Let us start with a tyrosine. It sat on a helix of our target, a TerB family tellurite resistance protein from Bacteroidota, and the starting design, a 67-residue minibinder, gathered side chains around its ring. Every structure and outcome here was computed, and none came from an experiment.

The target: MNKLLPFGDRAFEITFGKIASIKVFKPYLNEIVNAISMGEFDKIKLDKILISHKIKNVSDIKEETLDLLLFYISFILDDNLITEKELANLKTLKRIFKIREGDFYRFRRDKIQEILNKQFKRIYEDNIIDNKEAILKVGLQELFDLGYDQFQELSKNEVKAALERGADLNDLDAVIKLSSSKNS

The starting binder: MSEEDERELLSLSKEIVRNFLKGNKKRVEELVRRAGEVSEEFAEIVGNDPNLGVIVSVAILIRAARQ

Co-folded model of the target and the binder:
């Protein structure tokens, strides 16, 4: 580590190098990915890339930057648990791209649903909660800036389905029936 | 953790998931806090995050069902 950069994270740079080798984006996004992989990405570099591509504001490519961030999130969730450093790097990227609270849910609800469902299946099938600290402490909600009600809406059906597939339905059904009788 | 605490954690996990499915956020938050009082491991993993509490509670129920 011979430079002080806004991210300061070799693993982050290596990850974006891998992303560059497996995914082709629009030209301006490829330049962003390459800059991140080289440890050269910041707000000034973004502005130069945007100007060279005749993009007036980073908000004009918001859906594309959301897609890049969603690809990154999905990529690191597949290979590793998200660390506190990776979450901090993600927050820095959101700030540089001017991603606001609610943008993920508003523009890419179905993709968030897909990622959450995959993570739920992984957690429940692999006992990941016993051995994996970083992602569980951070919470999947924080990755996508979800409020409680948004998280509930996106996760409710998969939670219910996972219980029906993997839990003792007799014990759960008995508890549900008893609770319903008292409330009715 | 004692056998009694394990049964209470399992019961709390069922209550957490049930109240989550009903949309009762305040009750989920209370139950998550109580689960953390019963299980040091639950408290370490979940803290007071109700959504993480739901995720861990489902995993607890599934693991118990597999035994």
């Amino acid at each position: 580590m011979n430079k002080l950069l806004p991210f300061g994270d070799r693993a982050f740079e290596i990850t974006f190098g891998k992303i560059a080798s497996i995914k082709v984006f629009k030209p301006y996004l490829n330049e962003i990915v390459n800059a991140i992989s080289m440890g050269e990405f910041d707000k000034i570099k973004l502005d130069k890339i945007l100007i060279s591509h005749k993009i007036k504001n980073v908000s004009d490519i918001k859906e594309e930057t959301l897609d890049l961030l969603l690809f990154y999130i999905s990529f690191i969730l597949d290979d590793n648990l998200i660390t506190e450093k990776e979450l901090a790097n993600l927050k820095t990227l959101k700030r540089i791209f001017k991603i606001r609270e609610g943008d993920f849910y508003r523009f890419r609800r179905d993709k968030i649903q897909e990622i959450l469902n995959k993570q739920f299946k992984r957690i429940y099938e692999d006992n990941i909660i016993d051995n994996k600290e970083a992602i569980l402490k951070v919470g999947l909600q924080e990755l996508f800036d979800l409020g409680y009600d948004q998280f509930q809406e996106l996760s409710k059906n998969e939670v219910k389905a996972a219980l029906e597939r993997g839990a003792d339905l007799n014990d759960l059904d008995a508890v549900i029936k008893l609770s319903s009788s008292k409330n009715s | 953790m004692s056998e009694e605490d394990e049964r209470e954690l399992l019961s709390l996990s069922k209550e957490i998931v049930r109240n989550f499915l009903k949309g009762n956020k305040k009750r989920v938050e209370e139950l998550v806090r109580r689960a953390g009082e019963v299980s040091e491991e639950f408290a370490e993993i979940v803290g007071n995050d109700p959504n993480l509490g739901v995720i861990v509670s489902v995993a607890i129920l599934i693991r118990a069902a597999r035994q």

That tyrosine was Tyr148. Throughout, residues numbered above 100 belong to the target, and the rest to the binder. Each mutant was compared with the parent sequence, meaning the best design up to that point.

## K22G and D49T

Lys22, on the binder's first helix, only grazed Gln152, while Asp49, in a loop, brushed Gly139 and Gln141. In the prediction, this mutant plausibly bound about as well as the parent sequence, which we kept. Neither new residue made a lasting contact, so the old ones had probably contributed little.

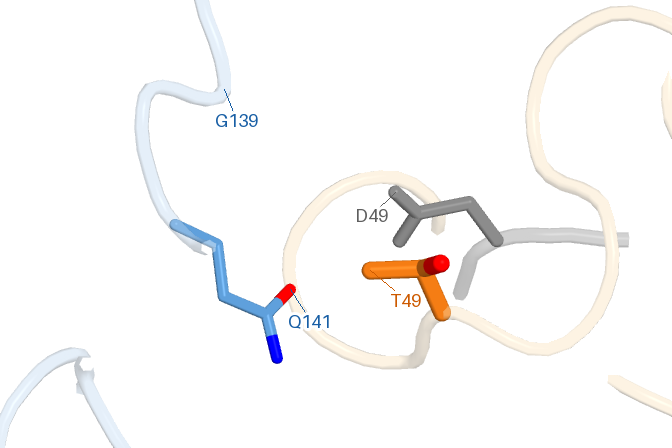
D49T beside the target's Gly139 and Gln141, with the old side chain gray, the new one orange and target residues blue. Here and below, any dashes link polar atoms that lie close in one sampled model; a bond that most other predictions lack is treated as absent in the text.

## K14I and D49Y

Lys14, on helix 1, had no stable contact, and Asp49 again just skimmed the target. Predicted binding went up sharply, and this became the parent sequence. Ile14 packed against Leu172 and Asp173, while Tyr49 lay over Val138, Gly139 and Glu142, hydrogen bonding to the last. Binder Arg18 also gained a salt bridge to Asp173. Both mutations plausibly covered unused surface, though we could not divide the credit.

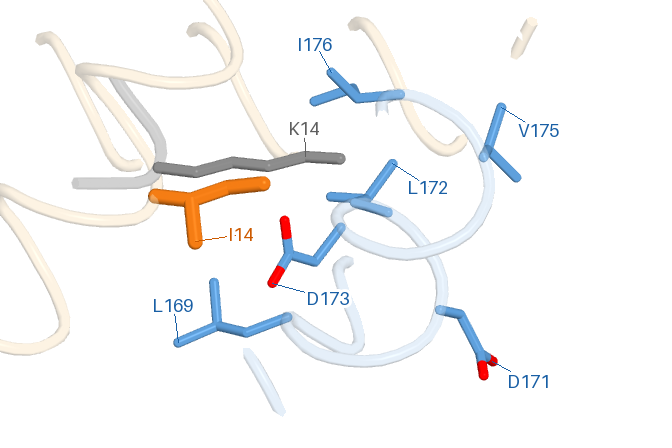
K14I near the target's Leu172, Asp173 and Ile176.

## R18E and E44P

Arg18 held that bridge and a hydrogen bond to Asn170, and Glu44, on helix 3, paired with Lys132. Predicted affinity came out level, so the parent sequence stayed. Glu18 merely brushed Leu169, and Pro44 rested on Leu136. Both salt bridges had gone at no evident cost, perhaps because water competes well for exposed charges.

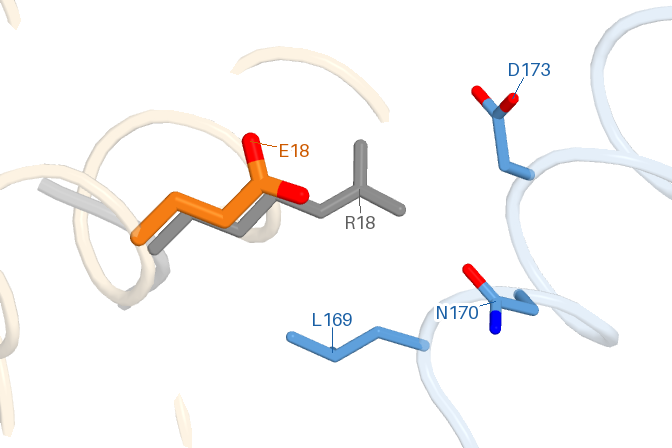
R18E with the target's Leu169, Asn170 and Asp173.

## Y49F and A59S

Tyr49 offered its ring and its hydrogen bond to Glu142, while Ala59, on helix 4, sat against Tyr124. Modelled binding held, and we carried neither forward. Phe49 kept the packing without the hydrogen bond, and Ser59 still met Tyr124. The ring at 49 therefore seemed to matter more than the hydroxyl.

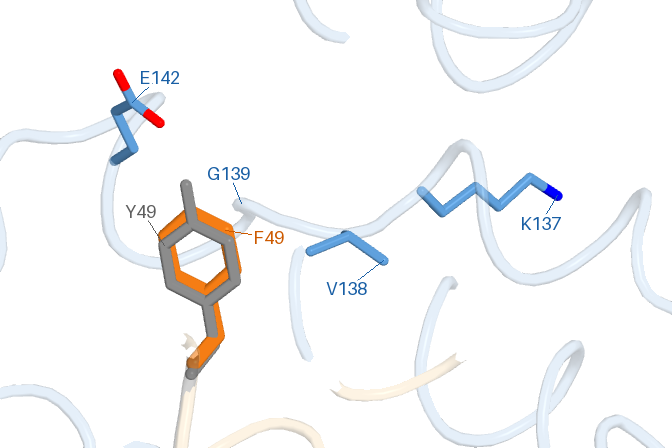
Y49F beside the target's Val138, Gly139 and Glu142.

## E41L and N51A

Glu41, on helix 3, leaned on Lys132. Asn51, on helix 4, hydrogen bonded to Gln141 and packed against Tyr148 and Phe151. The pair appeared to leave predicted binding unchanged, and the parent sequence stood. Leu41 lay against Ile129 and Asp130, and Ala51 kept both aromatic neighbors, suggesting that a methyl group was enough there.

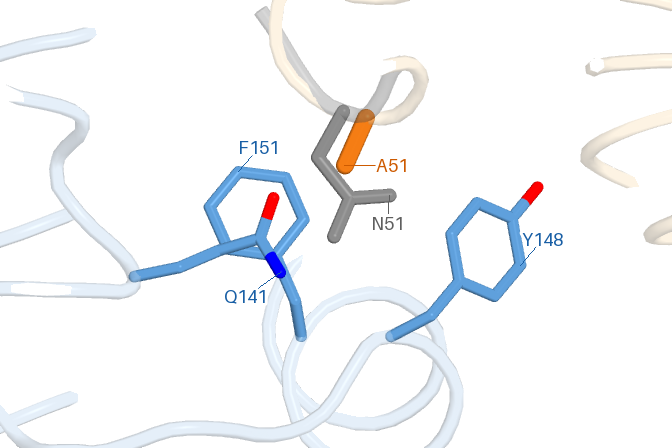
N51A among the target's Gln141, Tyr148 and Phe151.

## L21I and E41K

Leu21, on helix 1, packed against Lys156, Val159 and Lys160, and Glu41 against Lys132. When we made these mutations, computed binding went down, so we dropped them. Ile21 only skimmed its neighbors, Lys41 settled on Ile129, and the Glu44 salt bridge disappeared. Branching close to the backbone may have spoiled the fit at 21, although a new positive charge near Lys132 could also have hurt.

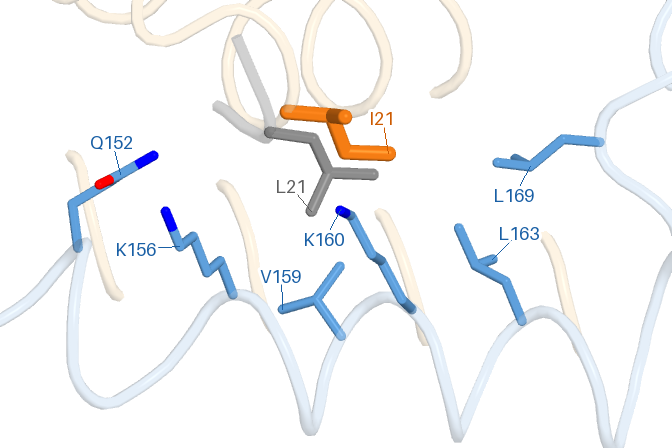
L21I near the target's Lys156, Val159 and Lys160.

## V17D and F20M

On helix 1, Val17 lightly touched Val159, Leu163 and Leu169. Phe20 packed on Gln152, Ser155 and Lys156, with a backbone hydrogen bond to Gln152. This mutant plausibly bound far worse, by prediction, and was discarded. No reliable bound structure emerged, leaving us no contacts to read. A charge beside hydrophobic residues, or the missing ring, could have been responsible.

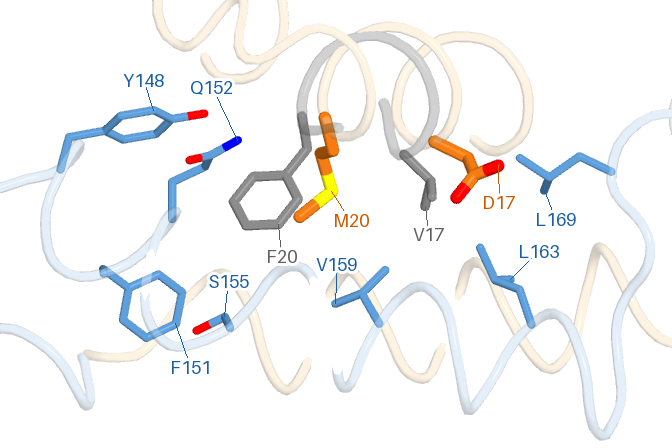
F20M and V17D laid onto the earlier design's pose, near the target's Gln152, Val159 and Leu163.

## V28F and I55M

Val28, on helix 2, just reached Tyr148. Ile55, on helix 4, nestled among Phe120, Ile123, Tyr124 and Phe151. Predicted binding was down on the parent sequence, which remained. Phe28 packed on Tyr148, but binder Asn51 lost that ring, and Met55 exchanged Tyr124 and Phe151 for Leu140. Flexible methionine may have filled the pocket less well, or Phe28 may have crowded its neighbors.

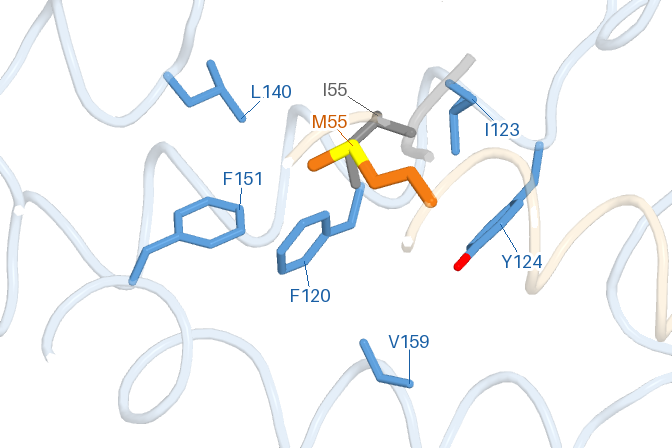
I55M among the target's Phe120, Tyr124, Leu140 and Phe151.

## K25R and N51A

Lys25, on helix 2, lay against Tyr148, which Asn51 also touched, along with Phe151 and Gln141. The result was a gain in predicted affinity, and a new parent sequence. Arg25 stayed on Tyr148, and Ala51 kept both rings while giving up the hydrogen bond. Arginine's flat guanidinium group can stack well on tyrosine. N51A had been neutral alongside E41L, which hinted at K25R, but neither was tested alone.

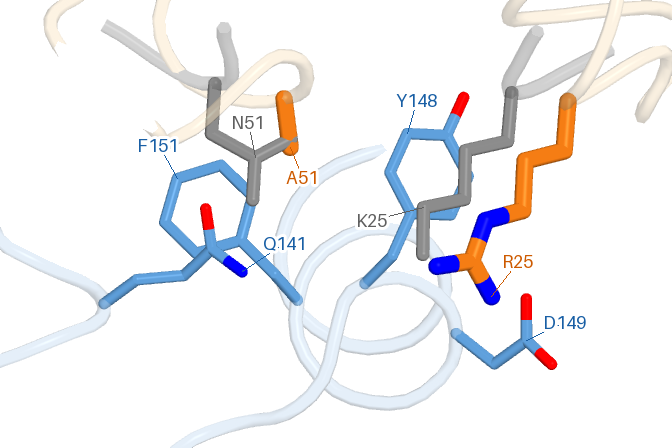
N51A and K25R around the target's Gln141, Tyr148 and Phe151.

## F20I and I45V

Phe20 now touched Tyr148, Gln152 and Lys156, and Ile45, on helix 3, grazed Leu136. Modelled binding worsened greatly, and we set the mutant aside. Val45 packed on Leu136 and Arg25 gained a salt bridge to Asp149, but Ile20 retained only Gln152, without the backbone hydrogen bond. Both mutants lacking Phe20 had fared badly, implicating its ring, though each carried a second mutation.

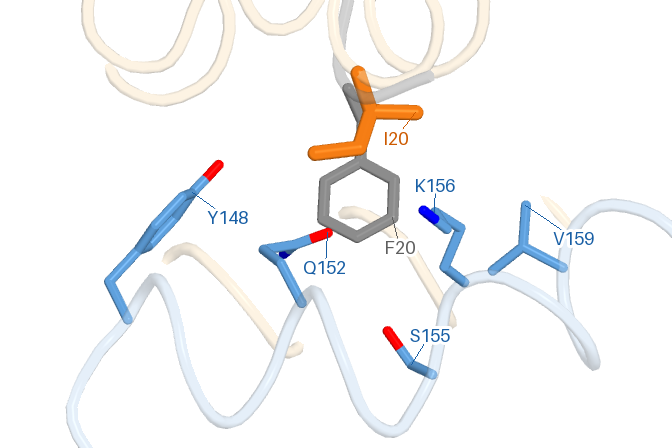
F20I beside the target's Tyr148, Gln152 and Lys156.

## L10F and L52Y

Leu10, on helix 1, packed on Ile176, while Leu52, on helix 4, brushed Gly139, Gln141 and Phe151. These mutations appeared to impair predicted binding and were not kept. Yet Phe10 added Leu172, and Tyr52 packed more widely and hydrogen bonded to the backbone of Lys137 and Gln141. The contacts did not explain the loss.

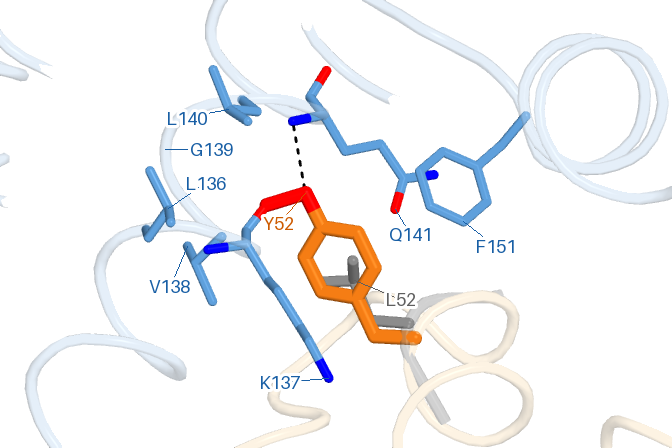
L52Y near the target's Lys137, Val138, Gln141 and Phe151.

## L10Q and I55K

Leu10 again rested on Ile176, and Ile55 filled its largely aromatic pocket. With these mutations, computed binding fell a long way, and the parent sequence stayed. Gln10 still met Ile176, but Lys55 made only glancing contact with Gln119, Tyr124 and Gln141. The likeliest reason was that a charged side chain could not replace that hydrophobic packing.

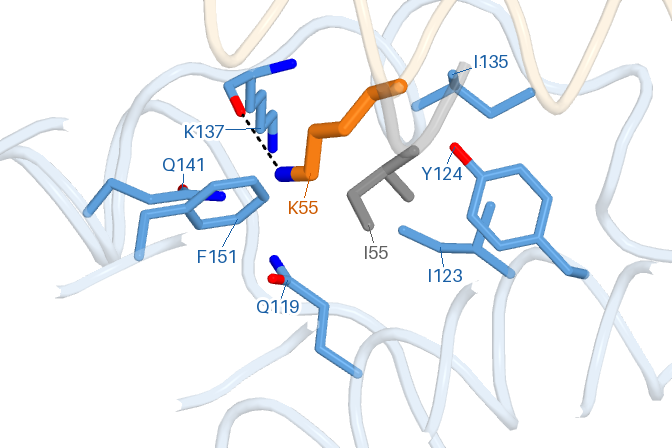
I55K with the target's Gln119, Tyr124, Gln141 and Phe151.

## L52I and V54F

Both sat on helix 4, Leu52 loosely against Gly139, Gln141 and Phe151, and Val54 scarcely reaching Val159. The model suggested that this mutant bound better, and it became the parent sequence. Ile52 packed on Gln141 and Phe151, and Phe54 on Lys156 and Val159. Binder Ile55 traded its packing on Ile123 and Tyr124 for Val159 and a backbone hydrogen bond to Tyr124. Together, the mutations probably took up slack along the helix.

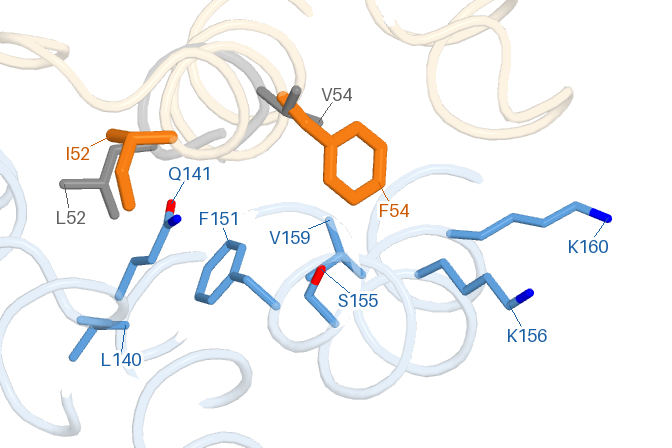
L52I and V54F near the target's Gln141, Phe151, Lys156 and Val159.

## L21R and A59E

Leu21 rested on Lys160, and Ala59 on Tyr124. Predicted binding was far below that of the parent sequence, which we retained. The model could not dock this mutant convincingly. Arginine might have been repelled by the target's lysines, and glutamate might have been too large or too charged for a spot that had accepted serine.

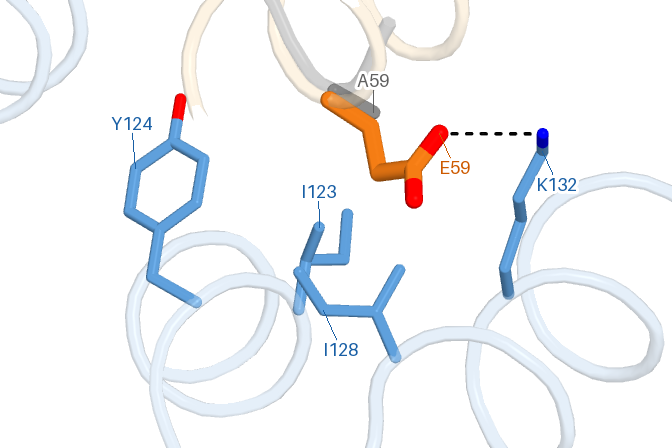
A59E near the target's Ile123, Tyr124 and Lys132.

## E4Q and G23K

Glu4, on helix 1, had no persistent contact, and Gly23, in the following loop, grazed Gln152. Predicted affinity showed a large loss, and we kept neither. Gln4 remained out of contact, whereas Lys23 came close to Lys156, and binder Phe54 lost its packing on that residue. Repulsion was a reasonable suspect, as was losing a glycine that may have helped the loop turn.

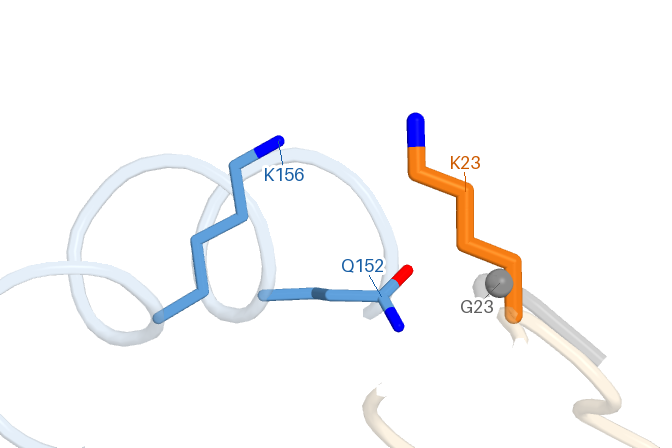
G23K beside the target's Gln152 and Lys156.

## What this target asks of a binder

The best design carried K14I, K25R, D49Y, N51A, L52I and V54F. It was predicted to bind far better than the starting binder, with a confidently modelled interface.

Its sequence: MSEEDERELLSLSIEIVRNFLKGNRKRVEELVRRAGEVSEEFAEIVGNYPAIGFIVSVAILIRAARQ

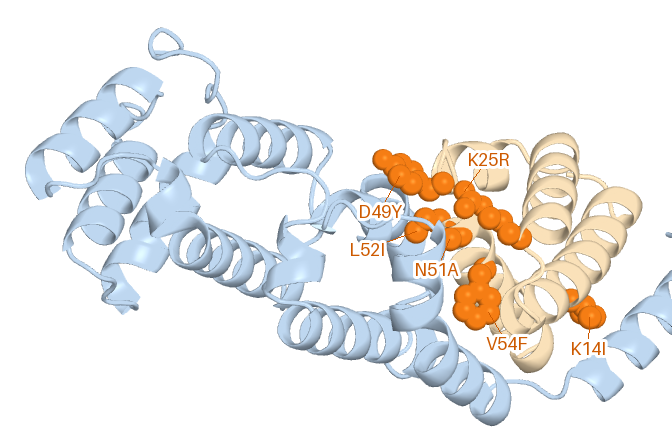
The final complex, with the target pale blue, the binder pale orange and side chains that differ from the start as orange spheres.

Bearing in mind that mutations always came in pairs, the predictions favored close, mostly hydrophobic packing. Around Tyr148, that meant an aromatic ring at binder position 20, arginine at 25 and a small residue at 51. Helix 4 did best with isoleucine at 52 and 55 against Phe151, phenylalanine at 54 against Lys156 and Val159, and a small side chain at 59 on Tyr124, which Val58 and Ile62 also covered. At the edges, the predictions favored leucine at 10 and 21, isoleucine at 14 and a ring at 49.

Several side-chain hydrogen bonds and salt bridges looked expendable, and extra contacts alone were no guarantee. What the predictions argued against was losing Phe20, putting charges at 17, 55 or 59, and bringing positive side chains up to Lys156 and Lys160.